# Reshaping an antibody against a peptidase inhibitor I78 family protein

A lone glutamate stands out among the arginines on one face of this peptidase inhibitor I78 family protein. It belongs to a loop rich in proline and isoleucine which, with the neighbouring strands, makes up the site considered here.

Target sequence: MAPTQGSQDTPDRYVGLDAESAERQAHDRGWSTVRQLPPGAIITMEYRAGRLNFEVRDGTVTRAWKG

Starting antibody Fv, heavy and light chains: VH: QVQLPESGPRLVKPSETLSLTCSVSGESVSSRNYIWTWIRQHPGKGLEWIGNIYYNGETQYSPSLKTRLTISIDTSKNQFYLRLNSATAADTAVYYCARISVNRDGEFDVVTGMDVWGQGTTVTVSS VL: DIVMTQSPLSLPVTPGEPASISCRSSQSLLLEGSINLLDWYLQKPGQSPQLLIYLASNRFSGVPDRFSGSGSGTYFTLKISRVEAEDVGVYYCMQLLLAPITFGQGTKVEIK

Co-folded model of the target and the binder:
Amino acid sequence: MAPTQGSQDTPDRYVGLDAESAERQAHDRGWSTVRQLPPGAIITMEYRAGRLNFEVRDGTVTRAWKG
Amino acid sequence: QVQLPESGPRLVKPSETLSLTCSVSGESVSSRNYIWTWIRQHPGKGLEWIGNIYYNGETQYSPSLKTRLTISIDTSKNQFYLRLNSATAADTAVYYCARISVNRDGEFDVVTGMDVWGQGTTVTVSS
Amino acid sequence: DIVMTQSPLSLPVTPGEPASISCRSSQSLLLEGSINLLDWYLQKPGQSPQLLIYLASNRFSGVPDRFSGSGSGTYFTLKISRVEAEDVGVYYCMQLLLAPITFGQGTKVEIK
């Protein structure tokens, strides 16, 4: 009877973190999928519940958002 | 069946704005499954990407054209548009619209390819 | 920008024989370590380009099985097992991992 995992987290907390560490922390906080993207990636605007997205530059998270 | 005819003036004078319309039929430009794109081909040359637009109006532009380029979308008319300001002879090309499709069957929703193209329209920039 | 380099640029073929076209990218086209964002297109004379292969190796609907794509990362190959007269035109690889989307220079396939 837990809520949807990851939905109560704030993606901004991951900005500035090492991407590998950030992904582990995100899974620990209930995100089911983490997508790491290079800057400028061409992606859809599709929303997927339980997915967290990181833009990663030189191993560091520069942006984060749900979906 | 989906069609993407391009339309607009075939002759543009230098310094004027090149304006084209892609009229989409058989599919809604509001679909989140597609990204709408403009591509051009200079005489005797290969393909050059111009830019993308999403259903919500977000864009990605070729850096070489960005300062002169506007791509817009009108979901009520099921059309998207290309405007290229300050045209020069170097803008002479065949212009295509196309859609980029999405693979939705896996864990990831990734773009896959330009599965439908317009027939192309030739634009000449000349005095 | 990701530079896409095709080889050869001109490919005269005899009908019934195989053909092979290579495409190299200036950086890896892998997304999430497994998905190669690389397409192949054919532009027949006087026509718009048409999609042949997406994600490096998947034939698009209606594309004959004599066409196959392979490769990963930075090196990709399009093969035609037995060339037919209708296969003439210019073949382009294209990456869509990063904007700007970029194409190879094209390989012109023609009957000799």

All structures and binding effects here were computed, and however plausible, they remain predictions. Residues are numbered sequentially along each chain, not by an antibody scheme. The starting design, which had no reliable pose on the target, served as the first running best.

## The second and third heavy loops

Swapping heavy Gly106 to Leu, in CDR-H3, was predicted to be neutral for binding. Leucine added bulk and restricted a flexible backbone, but neither version settled into a dependable pose, and the start remained the running best.

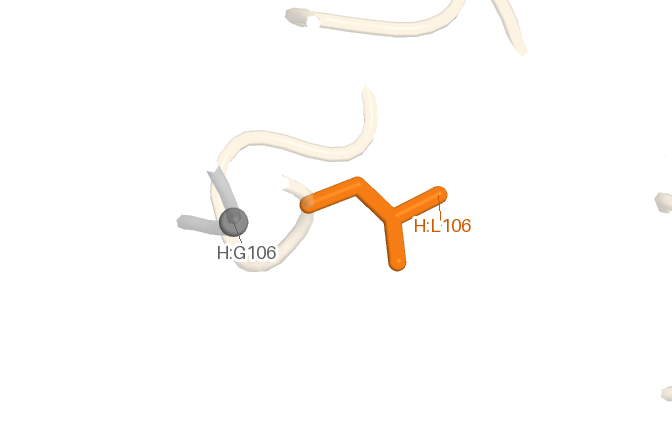
Heavy Gly106 to Leu, with no target residue near enough to draw; close-ups show old side chains in gray, new ones in orange and target residues in blue. Only one of the repeated predictions is pictured each time, with dashes for its possible hydrogen bonds; the text goes by what most predictions agree on, which may be fewer bonds.

With heavy Tyr54 to Ile, in CDR-H2, the modelled antibody held the target less firmly. The swap removed an aromatic ring and its hydroxyl, though without a trustworthy pose the loss could not be traced to a contact. It was dropped.

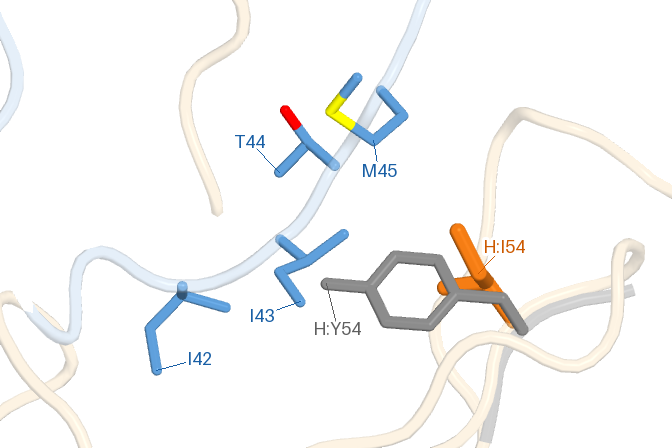
Heavy Tyr54 to Ile, with target Ile42, Ile43, Thr44 and Met45.

Changing heavy Glu107 to Asp had no appreciable effect on predicted binding. This CDR-H3 swap preserved the negative charge on a shorter side chain. The pose stayed uncertain, and glutamate was retained.

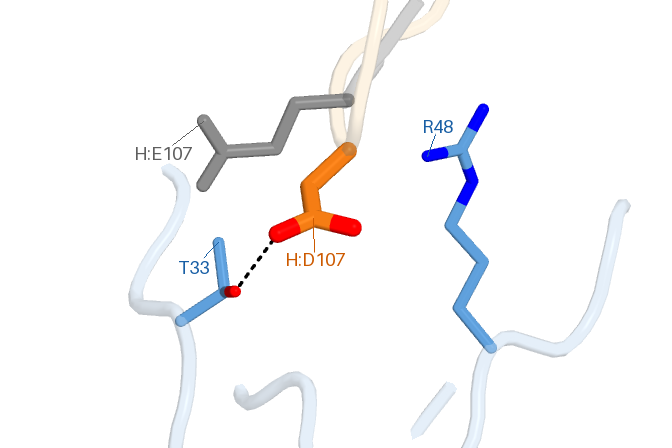
Heavy Glu107 to Asp, with target Thr33 and Arg48.

Heavy Gly106 to Glu was computed to be about neutral. An extra acid might seem a natural partner for the target's arginines, but no convincing pose emerged, and the running best was unchanged.

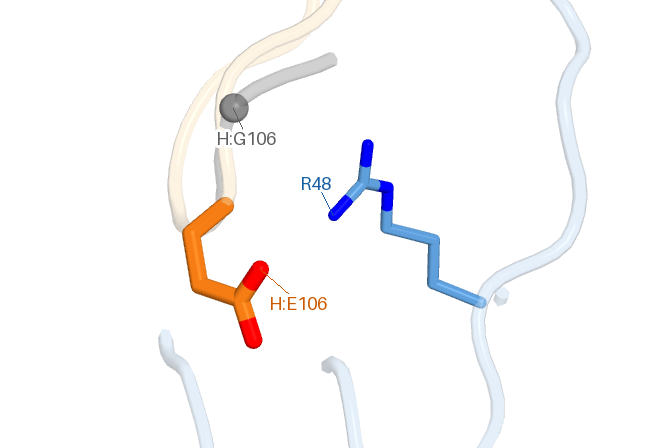
Heavy Gly106 to Glu, with target Arg48.

## The heavy loops and the third light loop

With heavy Val102 to Ile in CDR-H3 and light Leu96 to Phe in CDR-L3, the antibody was expected to grip the target less well. Both swaps enlarged hydrophobic side chains. They came together and gave no reliable pose, so neither could be singled out, and both were discarded.

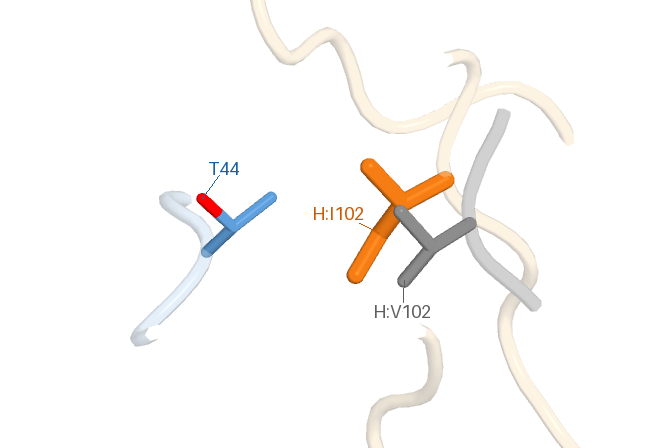
Heavy Val102 to Ile, with target Thr44.

Introducing heavy Tyr54 to Glu impaired predicted binding. A flexible acid thus fared poorly in place of the ring, as the hydrophobic isoleucine had. The placement was again too uncertain to show why, and tyrosine stayed.

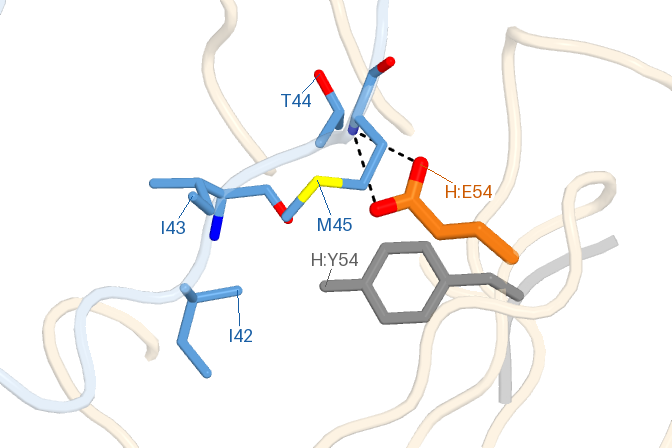
Heavy Tyr54 to Glu, with target Ile42, Ile43, Thr44 and Met45.

The next step paired heavy Asn52 to Asp with light Leu97 to Val and was predicted to be detrimental. One swap added a charge to CDR-H2, and the other shortened a CDR-L3 side chain. No dependable contacts were available to separate their effects, and neither was kept.

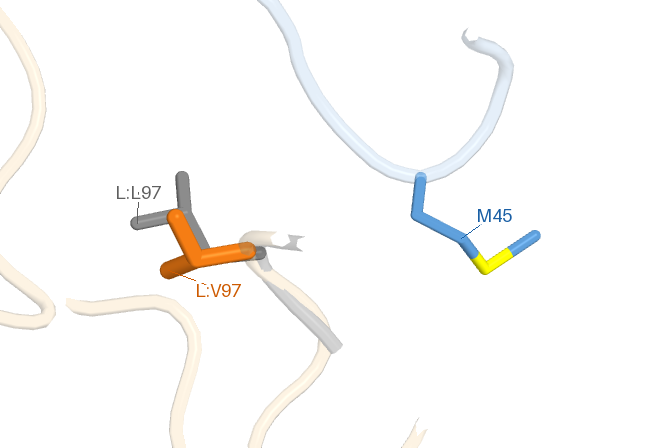
Light Leu97 to Val, with target Met45 and the old binder laid onto the new pose.

With light Leu98 to Ala, the modelled antibody held the target more firmly. A credible pose now appeared, in which this CDR-L3 alanine lightly brushed the target loop from Pro38 through Ile42. So faint a contact was unlikely to supply much attraction itself. More plausibly, trimming leucine to a methyl group made room for the loop to approach. This design became the running best.

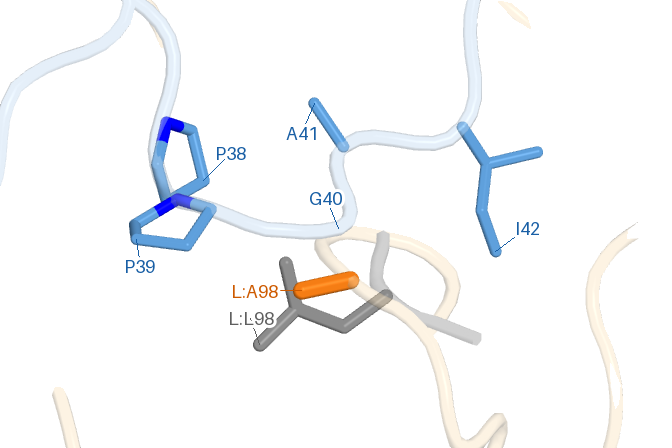
Light Leu98 to Ala, with target Pro38, Pro39, Gly40, Ala41 and Ile42.

## The target's charged patch

Introduced together into CDR-H3, heavy Gly106 to Trp and heavy Asp109 to His weakened predicted binding. The backbone of heavy Gly106 had hydrogen-bonded to target Arg48, which tryptophan only grazed. Heavy Asp109, although close to the like-charged target Glu46, had formed salt bridges with target Arg35, Arg48 and Arg51 and a hydrogen bond to target Thr44. Histidine made no lasting contact.

Nearby, heavy Arg104 lost its packing and salt bridge with target Glu46, and heavy Glu107 lost a backbone hydrogen bond to target Arg48. Removing an acid from a cluster of arginines was a likely cost, but the bulky tryptophan could also have disturbed the loop. Both swaps were rejected.

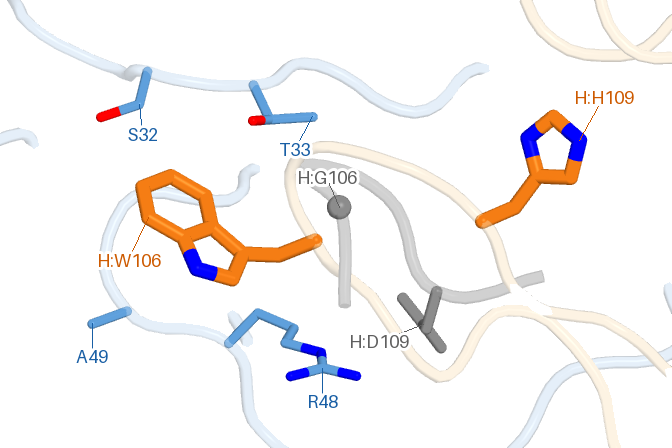
Heavy Asp109 to His and heavy Gly106 to Trp, with target Ser32, Thr33, Arg48 and Ala49 and the old binder laid onto the new pose.

Heavy Arg32 to His, in CDR-H1, was predicted to make little difference. Arginine had only skimmed target Glu46, and histidine found no steady partner, so there was apparently little to lose. Elsewhere, heavy Phe108 gained packing against target Arg35, while light Glu32 came near the similarly charged target Glu23. The running best kept its arginine.

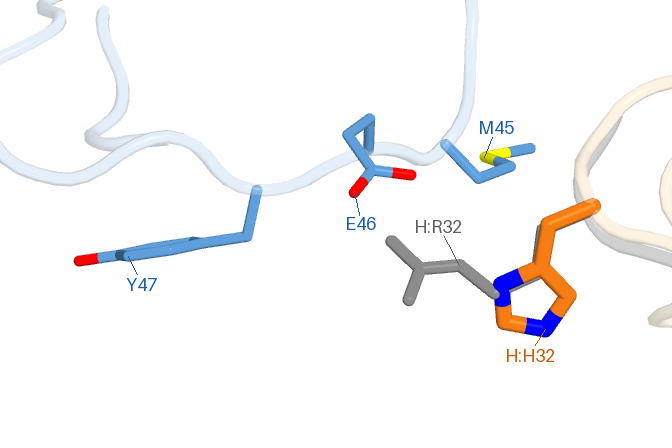
Heavy Arg32 to His, with target Met45, Glu46 and Tyr47.

## The middle of the target loop

With heavy Ile35 to Tyr, the antibody was computed to hold the target less firmly. This CDR-H1 isoleucine had rested lightly against target Ile42 and Ile43, and with tyrosine the pose became unreliable. The larger ring may have crowded the loop, suggesting that even a faint contact can mark a tight space. Isoleucine stayed.

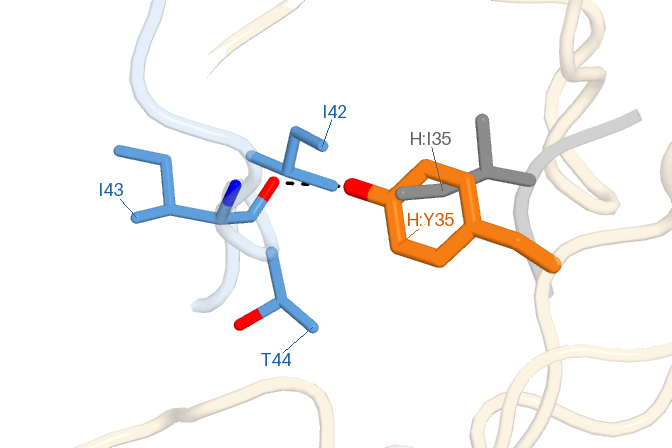
Heavy Ile35 to Tyr, with target Ile42, Ile43 and Thr44.

Swapping heavy Tyr54 to Thr improved predicted binding. Tyrosine had hydrogen-bonded to the backbone of target Ile43 and packed against target Met45, whereas threonine made only glancing contact with target Ile43 and Thr44.

The gains lay with its neighbours. Heavy Ile35 now packed against target Thr44, heavy Arg104 hydrogen-bonded to that threonine, and heavy Tyr55 hydrogen-bonded to target Glu46. In exchange, heavy Tyr55 and Glu58 lost their packing on target Met45, and heavy Val102 lost its packing on target Thr44. A small, uncharged polar side chain may have let the loop settle differently. Isoleucine and glutamate, both larger than threonine, had been tried before light Ala98 was present, so they offered an imperfect comparison. Threonine joined the running best.

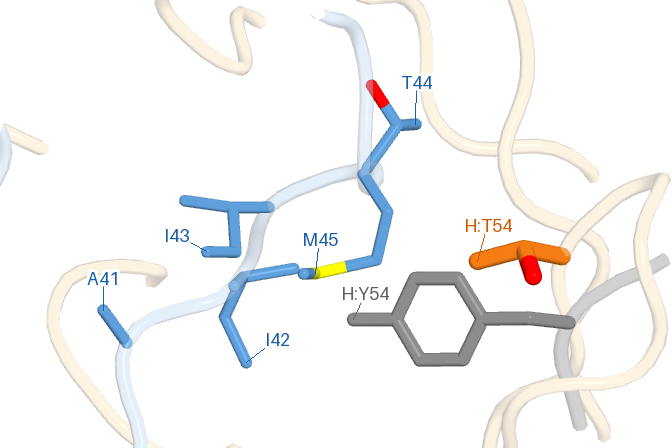
Heavy Tyr54 to Thr, with target Ala41, Ile42, Ile43, Thr44 and Met45.

## Around the target's glutamate and arginines

Heavy Arg32 to His, this time combined with light Leu30 to Val, was predicted to be beneficial. In the running best, heavy Arg32 had packed against target Glu46 and formed a salt bridge with it. Histidine preserved the packing and made a hydrogen bond instead. Light position 30, in CDR-L1, had no persistent target contact with either side chain.

These contacts did not explain the gain. Histidine alone had been about neutral before heavy Thr54 arrived, and valine was never tried alone, so the credit stayed with the pair. Both were carried forward.

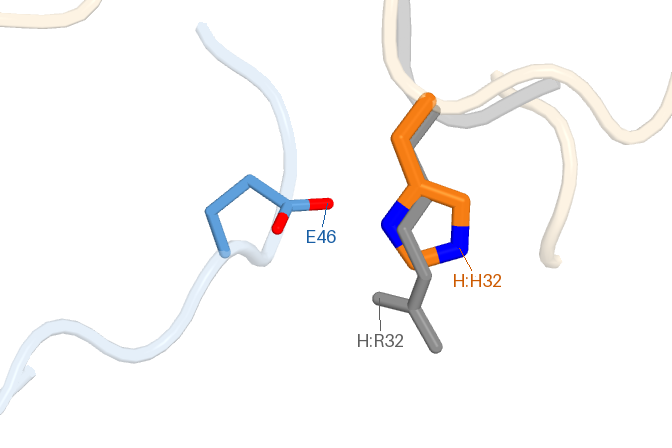
Heavy Arg32 to His, with target Glu46.

With heavy Val110 to Tyr, the modelled hold on the target loosened. Neither side chain made steady contact, but the surrounding CDR-H3 bonds changed. The backbone of heavy Glu107 lost its hydrogen bond to target Arg51, and that of heavy Phe108 lost one to target Arg35. Heavy Thr54 also stopped packing on target Thr44. A new bond from the backbone of heavy Asp109 to target Arg35 evidently did not compensate. The ring probably altered how CDR-H3 lay, and valine was retained.

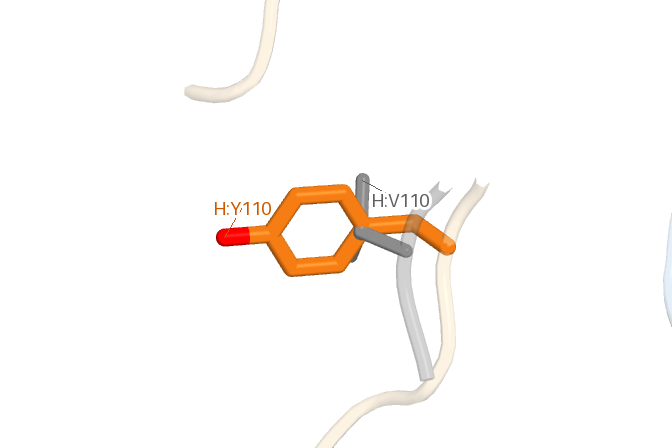
Heavy Val110 to Tyr, with no target residue near enough to draw.

Replacing heavy Arg104 with Lys left predicted binding about the same. Lysine preserved the salt bridge with target Glu46, the hydrogen bond to target Thr44 and the backbone hydrogen bond to target Arg48. Its packing against target Glu46 was missing, as was that of heavy Thr54 against target Thr44. The charge and hydrogen bonds seemed to matter more here than arginine's exact shape. The running best was unchanged.

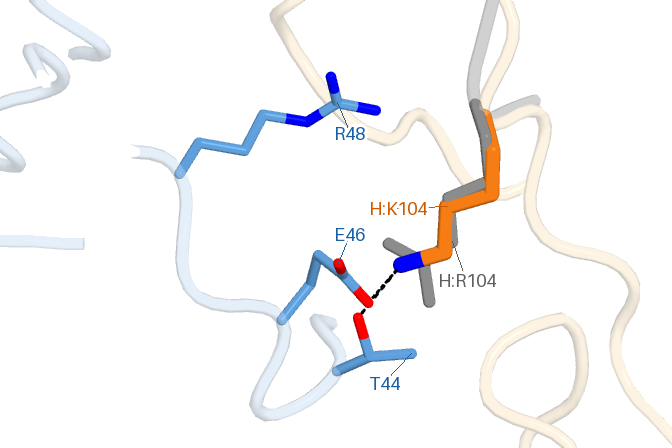
Heavy Arg104 to Lys, with target Thr44, Glu46 and Arg48.

## The interface as a whole

The best design overall carried light Leu98 to Ala, heavy Tyr54 to Thr, heavy Arg32 to His and light Leu30 to Val. It was predicted to bind far better than the start, although confidence in its interface was only moderate.

Final sequence: VH: QVQLPESGPRLVKPSETLSLTCSVSGESVSSHNYIWTWIRQHPGKGLEWIGNITYNGETQYSPSLKTRLTISIDTSKNQFYLRLNSATAADTAVYYCARISVNRDGEFDVVTGMDVWGQGTTVTVSS VL: DIVMTQSPLSLPVTPGEPASISCRSSQSLVLEGSINLLDWYLQKPGQSPQLLIYLASNRFSGVPDRFSGSGSGTYFTLKISRVEAEDVGVYYCMQLLAAPITFGQGTKVEIK

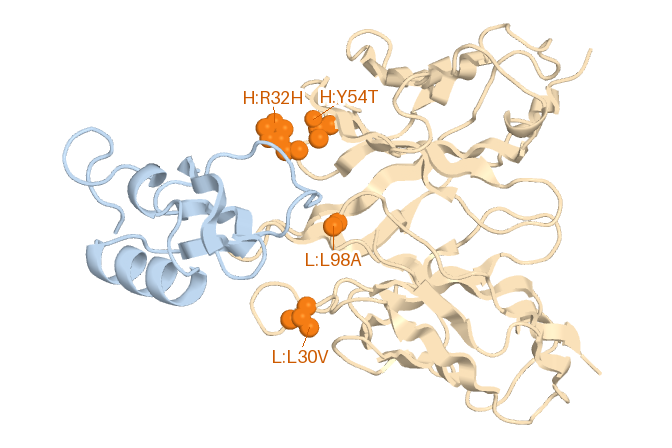
The whole final complex, with the target in pale blue, the binder in pale orange and side chains that differ from the start as orange spheres.

At the target's arginines, the predictions favored an acid and an undisturbed CDR-H3 backbone. Heavy Asp109 paired with target Arg48 and Arg51, while the backbone at heavy Gly106, Glu107 and Phe108 bonded to target Arg48, Arg51 and Arg35 respectively. The latter two heavy residues also packed on target Thr33. Target Glu46 was suited by a positive side chain at heavy 104, either arginine or lysine, with hydrogen bonds from heavy His32 and Tyr55.

Along the rest of the target loop, the models favored compact side chains, notably alanine at light 98 and threonine at heavy 54. Aliphatic residues supplied much of the packing: light Leu97 on target Pro38, heavy Val111 and light Ile101 on target Ile42, and heavy Ile35 on target Ile43 and Thr44. The target's backbone offered hydrogen bonds to heavy Gln60, light Glu32 and the backbone of light Ala99.

The predictions argued mainly against added bulk, such as tyrosine at heavy 35 or 110, or tryptophan at heavy 106 combined with loss of the acid at heavy 109. They favored leaving the target loop room to approach while keeping complementary charges beside it.